The target is a bacterial 3-hydroxyacyl-ACP dehydratase.

Target sequence: MSLVNKQITDLVKNNLEYHDKTLCTKIKFDKSFVGFSGHFPDNPVLPGVIMIKVMTVMYELFKEKKYRLAQIKQAKFIEPILNDAIVNFFITINSENDNIILQGKILKSEKIVSKISLVLQEKLL

Starting minibinder: MLTVRIRFDFPPEKRAIARAERAKILAFLREEAREEGDSGATVTFEDDDDDGSRYSFRAKLER

Computed backbone of the complex, before any changes:
């Protein structure tokens, strides 16, 4: 397990909640988060792929299963997320045949900073 | 096939951030393909116009 994946898992676990068909967590990405490495010198910006990985980890922890990413239907990044921001993730879950569809709204200070739609499929090995 | 549609609504002065994100997303998609056993997979980008509008792109992962 990579260091970034371990840090994400630990961060997600702390506040993971399921309520009213919505899976949510709250994460503060401080300067020690390894995902900022090299992105960018003197201007830490949370990479967009971290938000995709957080959503996947949230669902994997919720279901206690492993999933593969089958599709990124859309990922809209409205505002860069800087270090020390407190970020709220809200995921609506739907299923269609073997596909799990996650629709995420990512907020900072009650403001939507990203909207991401993913398709996951269970790993069967 | 892994298909991807990405959009950055960043203002023009932050477009360099959006382009760096493209490289990160490419690396992420290649790693996802490697974990699925598709080491021969290729990723193609279908960039949208970036001449003063929002920066966006689409990508396909092909086996």
């Amino acid at each position: 397990m990579s260091l970034v994946n371990k840090q994400i898992t630990d961060l997600v676990k702390n506040n993971l909640e399921y309520h009213d068909k919505t899976l949510c967590t709250k994460i503060k990405f401080d300067k020690s988060f390894v995902g900022f490495s090299g992105h960018f010198p003197d201007n830490p910006v949370l990479p967009g792929v971290i938000m995709i990985k957080v959503m996947t980890v949230m669902y994997e922890l919720f279901k206690e299963k492993k999933y593969r990413l089958a599709q990124i239907k859309q990922a809209k990044f409205i505002e860069p997320i800087l270090n020390d921001a407190i970020v709220n993730f809200f995921i609506t879950i739907n299923s269609e045949n073997d596909n799990i569809i996650l629709q995420g709204k990512i907020l900072k200070s009650e403001k939507i900073v990203s909207k991401i739609s993913l398709v996951l499929q269970e790993k069967l090995l | 096939m892994l298909t991807v549609r990405i959009r950055f609504d960043f203002p023009p002065e932050k477009r360099a951030i959006a382009r760096a994100e493209r490289a990160k997303i490419l690396a992420f998609l290649r790693e996802e393909a490697r974990e699925e056993g598709d080491s021969g997979a290729t990723v193609t980008f279908e960039d949208d116009d970036d001449d003063g509008s929002r920066y966006s792109f689409r990508a396909k992962l092909e086996r």

Every structure and binding effect described here is predicted by computer rather than measured.

## Step 1: Thr3 and Glu21

Mutating the binder's Thr3 to Pro and Glu21 to Arg is expected to hurt. In the parent, Thr3 on the first strand hydrogen-bonds to target Gln71 and Ile72, while Glu21 on the helix bonds to target His39 and the Gly48 backbone. The variant cannot be placed reliably. Proline lacks the backbone NH used in strand pairing and arginine reverses a charge, so either could be responsible.

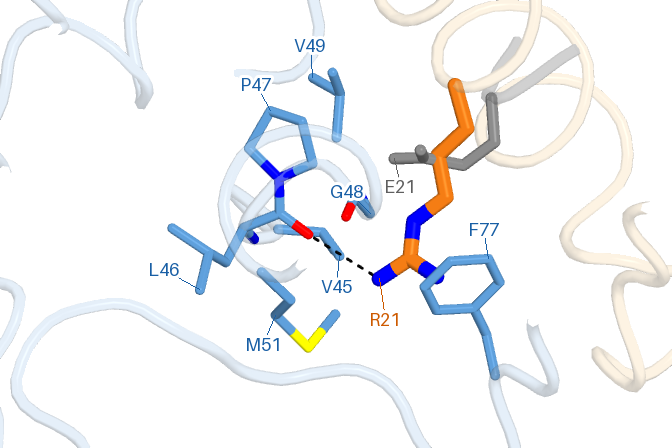
Glu21 to Arg, with the old side chain gray, the new one orange and target residues, including Pro47, Gly48 and Val49, blue. Only one of the repeated predictions is pictured each time, with dashes for its possible hydrogen bonds; a bond that most other predictions lack is treated as absent in the text.

## Step 2: Ile6 and Glu21

Ile6 to Val with Glu21 to Asp is expected to help, and this variant becomes the parent. On the strand, Val6 keeps isoleucine's contact with target Phe77 and adds Ala75. Asp21 preserves the hydrogen bonds to target His39 and Gly48, and binder Ile25 now reaches target Phe77. Shorter side chains may let the surfaces settle closer, though neither mutation can be credited alone.

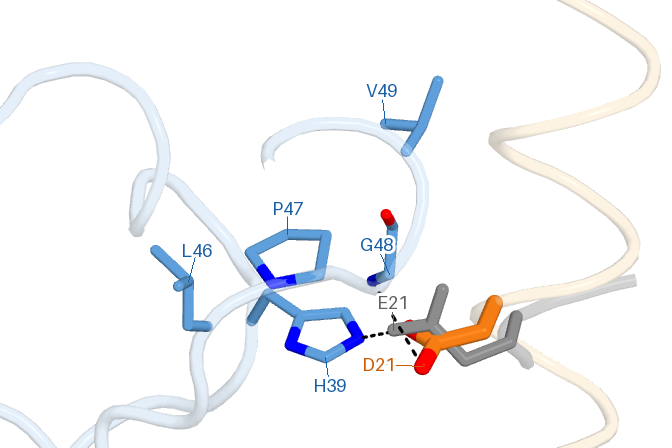
Glu21 to Asp, with target His39, Pro47 and Gly48.

## Step 3: Phe28

Changing Phe28 to Met is expected to make little difference, so the parent stays. From the binder's helix, the ring lies against target Val49, Ile52, Lys53 and Leu69, whereas methionine retains only Val49 and Ile52. A flexible hydrophobic side chain seems an adequate substitute, perhaps aided by a new contact between binder Lys24 and target Val49.

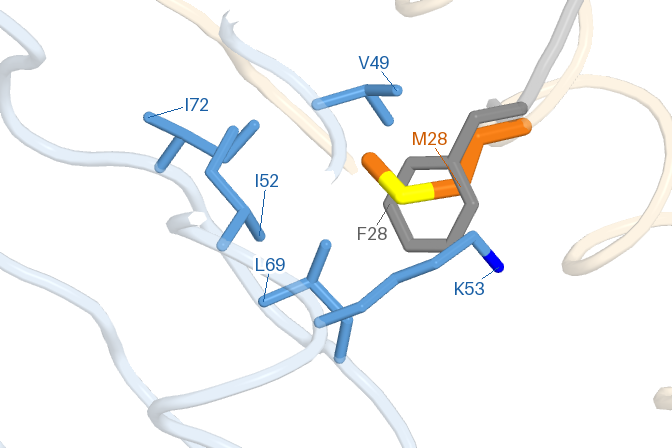
Phe28 to Met, with target Val49, Ile52, Lys53 and Leu69.

## Step 4: Phe10

On its own, Phe10 to Val is expected to hurt. Phe10 sits in the loop after the binder's first strand and covers target Phe77, Ile78, Glu79 and Pro80. With valine, no dependable model of the complex emerges. A small branched side chain probably cannot span the same surface, and the parent keeps its ring.

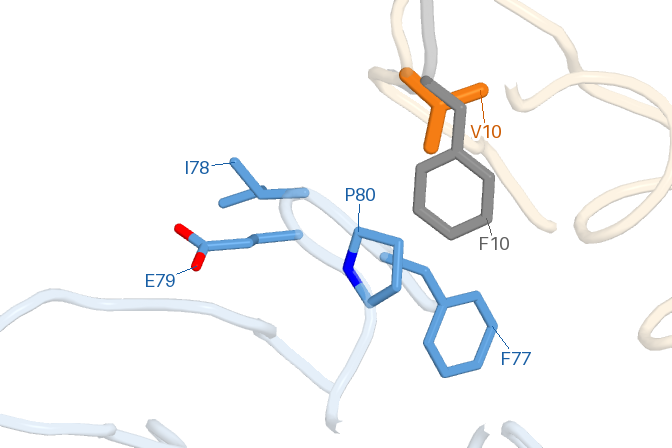
Phe10 to Val, with target Phe77, Ile78, Glu79 and Pro80.

## Step 5: Phe8

Phe8 to Met is also expected to hurt and is dropped. The parent's Phe8, at the end of the first strand, rests against target Phe77. The variant's placement is too uncertain for its contacts to be read. Since methionine is still hydrophobic, the result suggests that the ring's shape or aromatic character matters.

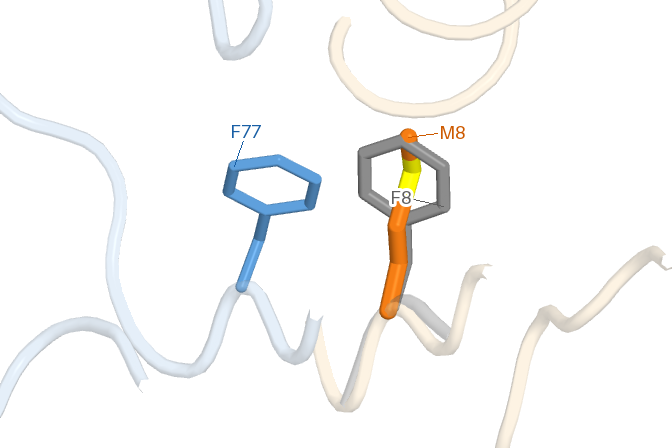
Phe8 to Met, with target Phe77.

## Step 6: Leu2 and Phe8

Together, Leu2 to Val and Phe8 to Ser are expected to hurt. In the parent, Leu2 touches target Leu69 and Ala70, and Phe8 meets target Phe77. The mutations remove hydrophobic bulk from both ends of the strand, which may explain why no convincing bound arrangement is found. Neither is kept.

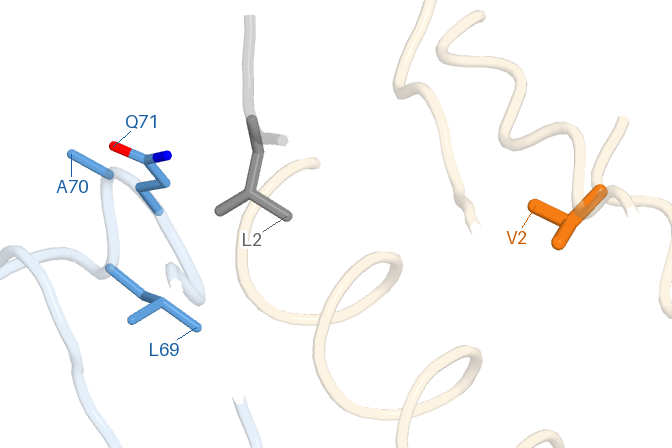
Leu2 to Val, with the variant overlaid on the parent's pose beside target Leu69, Ala70 and Gln71.

## Step 7: Val4

Trimming Val4 to Ala is expected to help, and the mutation is carried forward. Both side chains contact target Ile72 from the binder's strand. Elsewhere, binder Asp38 gains a salt bridge to target Arg68, while binder Thr3 loses its hydrogen bond to target Gln71. A methyl group may fit more comfortably against the target, although the local contact does not itself explain the gain.

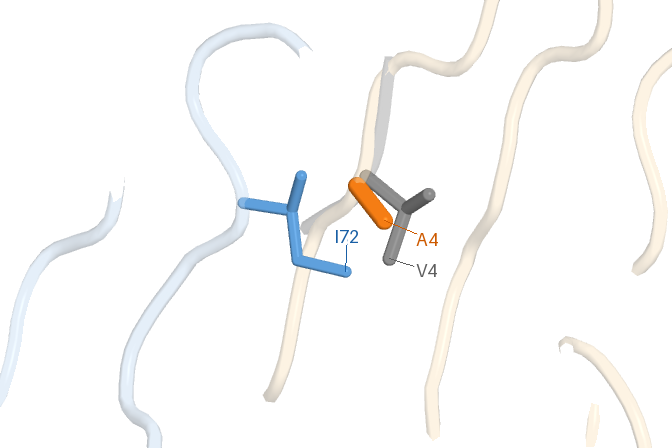
Val4 to Ala, with target Ile72.

## Step 8: Phe8 and Ile25

The pairing of Phe8 to Val with Ile25 to Leu is expected to hurt, leaving the parent unchanged. Val8 still touches target Phe77, but helix residue 25 trades that ring for target Val49. Salt bridges shift too, and binder Asp9 loses its link to target Lys76. Thinner coverage of Phe77 is a plausible cause, to which both mutations could contribute.

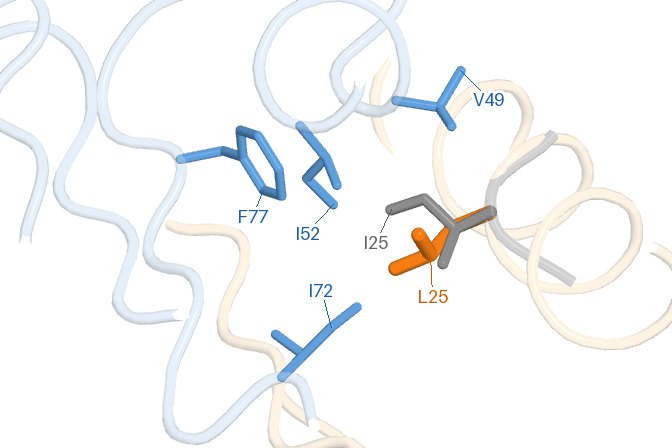
Ile25 to Leu, with target Val49, Ile52, Ile72 and Phe77.

## Step 9: Val6 and Phe8

Val6 to Leu combined with Phe8 to Val is expected to hurt badly and is discarded. Leu6 adds target Ile72 to the existing contacts with Ala75 and Phe77, and Val8 still reaches Phe77. An added contact need not mean a better fit: leucine may crowd the paired strands, while valine offers less surface than the ring it replaces.

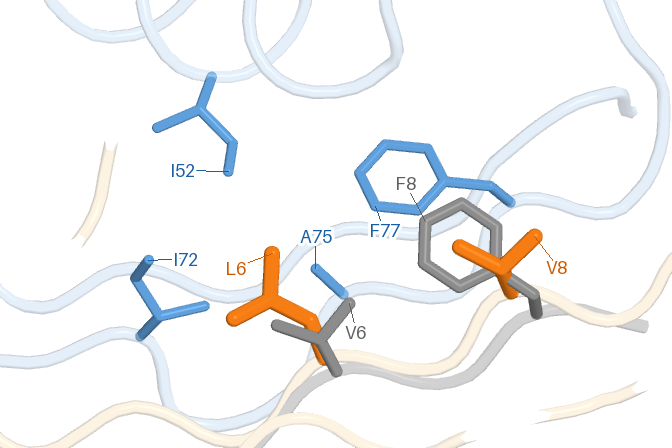
Val6 to Leu and Phe8 to Val, with target Ile52, Ile72, Ala75 and Phe77.

## Step 10: Ile25

The single mutation Ile25 to Ala is expected to hurt greatly. Isoleucine extends from the binder's helix to target Phe77, whereas alanine only grazes target Val49. The shorter side chain probably leaves a gap in the hydrophobic center of the interface, so the parent retains Ile25.

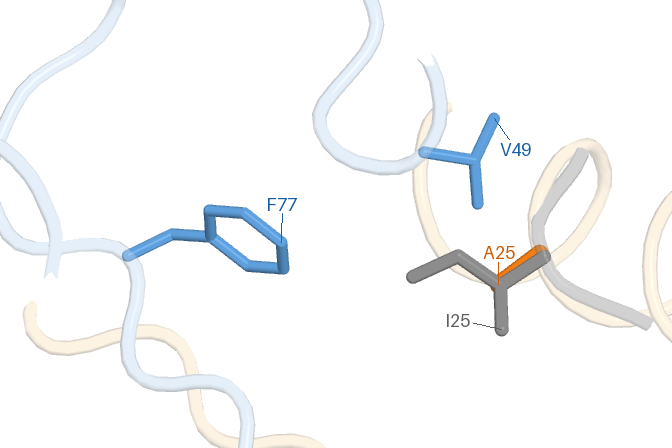
Ile25 to Ala, with target Val49 and Phe77.

## Step 11: Val6 and Phe28

Introducing Val6 to Arg and Phe28 to Leu is expected to hurt severely, and both are set aside. Arg6 gives up target Ala75 and Phe77 without finding a lasting partner, and Leu28 holds only target Val49. The binder shifts, and its Thr3 loses the backbone bond to target Ile72. A long, charged side chain likely suits this nonpolar site poorly, though the loss of the Phe28 ring may contribute.

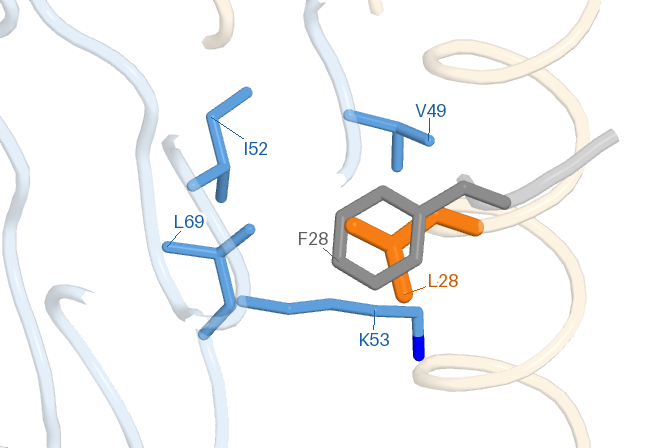
Phe28 to Leu, with target Val49, Ile52, Lys53 and Leu69.

## Step 12: Leu2 and Asp21

Leu2 to Lys plus Asp21 to Ile is expected to hurt a great deal. Lys2 exchanges nonpolar contacts for a hydrogen bond to the target's Leu69 backbone, but brings positive charge near target Arg68. Ile21 merely brushes target His39 and Gly48, where aspartate makes hydrogen bonds. Repulsion and lost polar bonds are both plausible costs, and the parent stands.

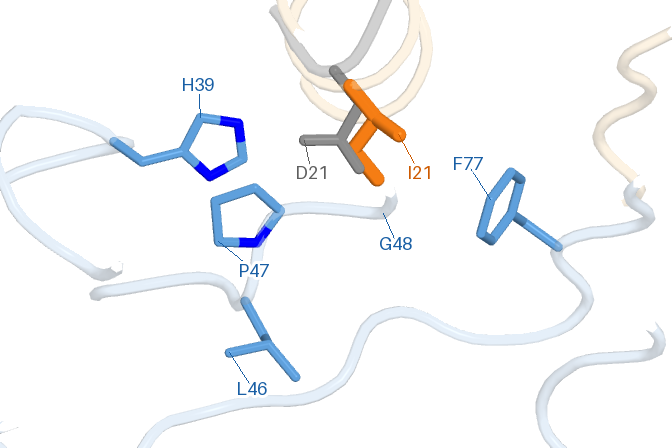
Asp21 to Ile, with target His39, Pro47 and Gly48.

## Step 13: Arg7 and Ile17

Mutating Arg7 to Lys and Ile17 to Thr is expected to hurt, so neither is adopted. Lys7 keeps the strand's backbone bonds to target Ala75 and Phe77 and, like arginine, holds a positive charge near target Lys76. On the helix, Thr17 retains target Phe40 and Val45 but loses Pro80. Binder Asp21 also loses its bond to target His39, so several small losses may add up.

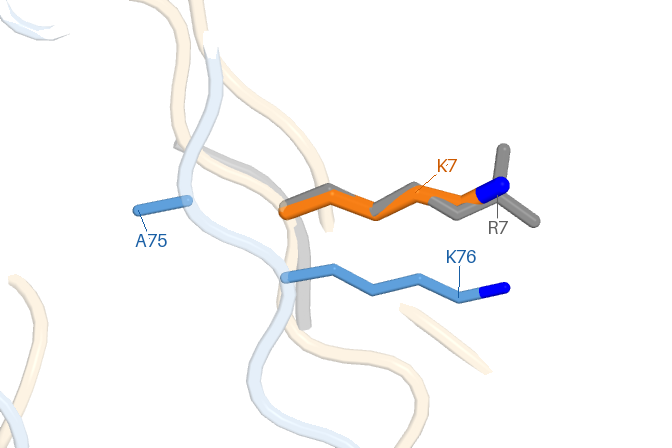
Arg7 to Lys, with target Ala75 and Lys76.

## Step 14: Arg5 and Phe10

Arg5 to Thr alongside Phe10 to Ala is expected to hurt sharply, and the parent is retained. Thr5 preserves the strand's backbone bonds to target Ile72 and Ala75, but Ala10 has no stable hold on the target stretch from Phe77 to Pro80. Given step 4, the missing ring is the likelier cause, although threonine is not tested alone.

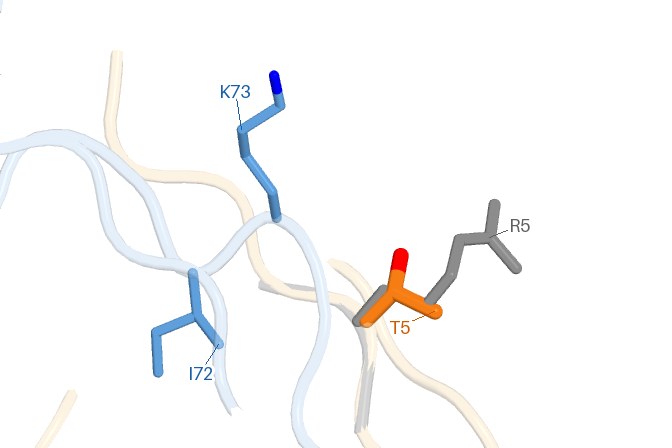
Arg5 to Thr, with target Ile72 and Lys73.

## Step 15: Ala4 and Glu36

Changing Ala4 to Phe and Glu36 to Arg is expected to hurt heavily, and the pair is dropped. Phe4 reaches beyond target Ile72 to Leu69 and Gln71, while binder Leu2 loses its contact with Leu69. On the helix, Arg36 forfeits glutamate's salt bridge to target Lys123 and sits near positively charged target Arg68. Both crowding and repulsion could be at work.

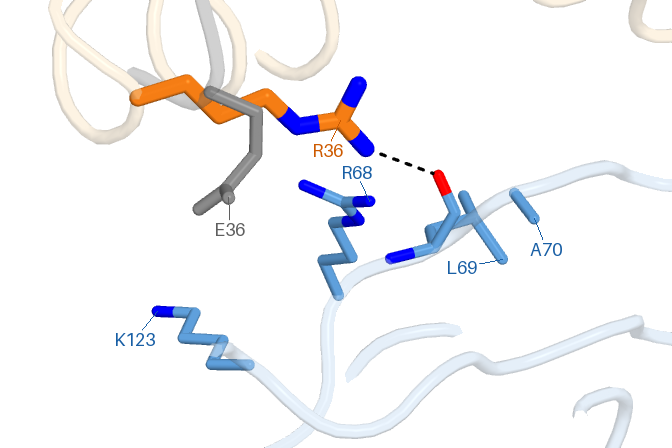
Glu36 to Arg, with target Arg68, Leu69 and Lys123.

## Step 16: Thr3 and Arg7

Thr3 to Leu with Arg7 to Glu is expected to help greatly, and both pass into the parent. The two strand positions keep their backbone bonds, and Glu7 now lies against target Lys76, where arginine presented a like charge. Binder Leu2 gains a backbone hydrogen bond to target Gln71, and binder Ile25 reaches target Ile52, although salt bridges from binder Glu36 and Asp38 disappear. Relief of repulsion is a reasonable explanation, but Leu3 may share the credit.

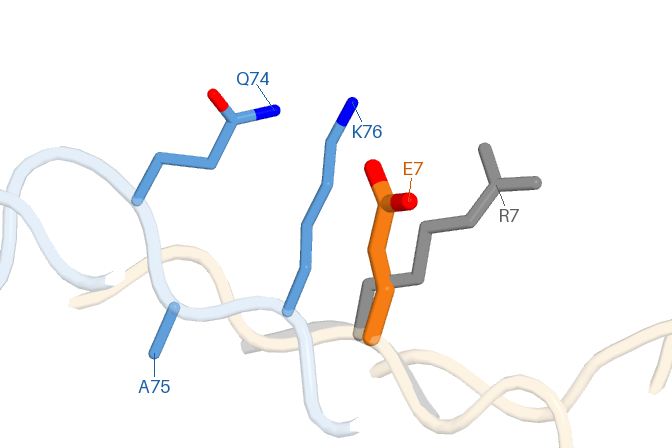
Arg7 to Glu, with target Gln74, Ala75 and Lys76.

## Step 17: Leu2 and Arg5

Leu2 to Ile and Arg5 to Asn are expected to leave binding about the same and are not carried forward. Ile2 keeps the backbone bond to target Gln71, while Asn5 keeps those to target Ile72 and Ala75 and adds a bond to the Lys73 backbone. Binder Arg54 comes near target Lys76, possibly offsetting that addition. Both mutated positions act mainly through their backbones, which may explain the tolerance.

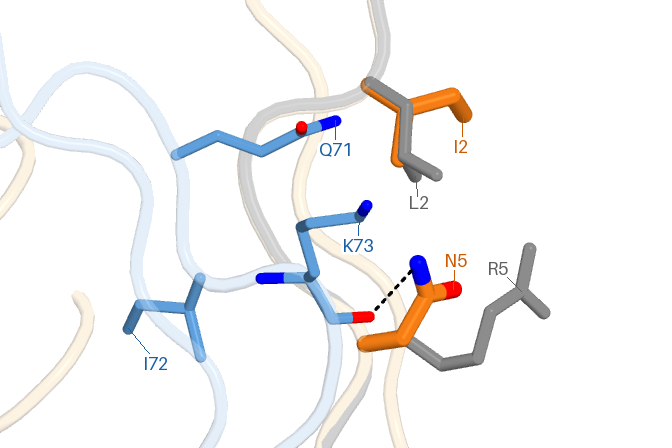
Arg5 to Asn and Leu2 to Ile, with target Gln71, Ile72 and Lys73.

## What the predictions favor

The best design comes from step 16 and is predicted to bind far better than the starting minibinder. It carries Thr3 to Leu, Val4 to Ala, Ile6 to Val, Arg7 to Glu and Glu21 to Asp.

Final sequence: MLLARVEFDFPPEKRAIARADRAKILAFLREEAREEGDSGATVTFEDDDDDGSRYSFRAKLER

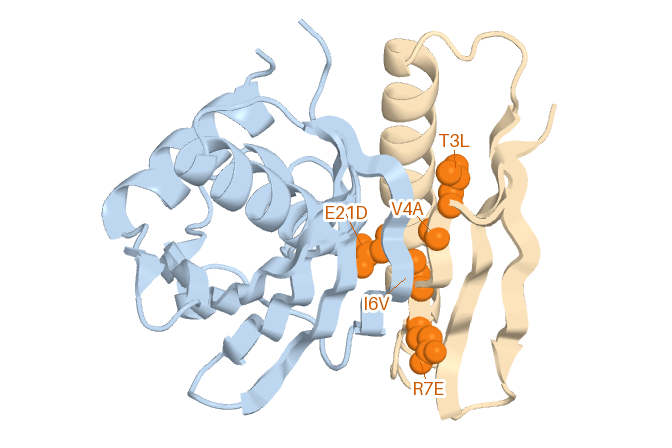
The final complex, with the target pale blue, the binder pale orange and side chains that differ from the start as orange spheres.

The predictions favor a binder strand that pairs its backbone with target Ile72, Ala75 and Phe77. Small nonpolar side chains suit this seam, with alanine at binder position 4 and valine at 6. Around target Phe77, larger ones are preferred: phenylalanine at binder positions 8 and 10, and isoleucine at 25. Position 28 accepts phenylalanine or methionine against target Val49 and Ile52.

Acidic side chains are favored at the polar sites: binder Asp21 by target His39 and Gly48, binder Glu7 by target Lys76, and binder Glu35 and Glu36 by target Lys123 and Arg68. This evidence is less direct, since it rests on paired mutations and modelled contacts.

The clearest things to avoid are removing the ring at binder position 8 or 10 and shrinking Ile25. Paired mutations also argue against proline at 3, bulky residues at 4 or 6, a nonpolar or basic residue at 21, and positive charge near target Arg68 or Lys76.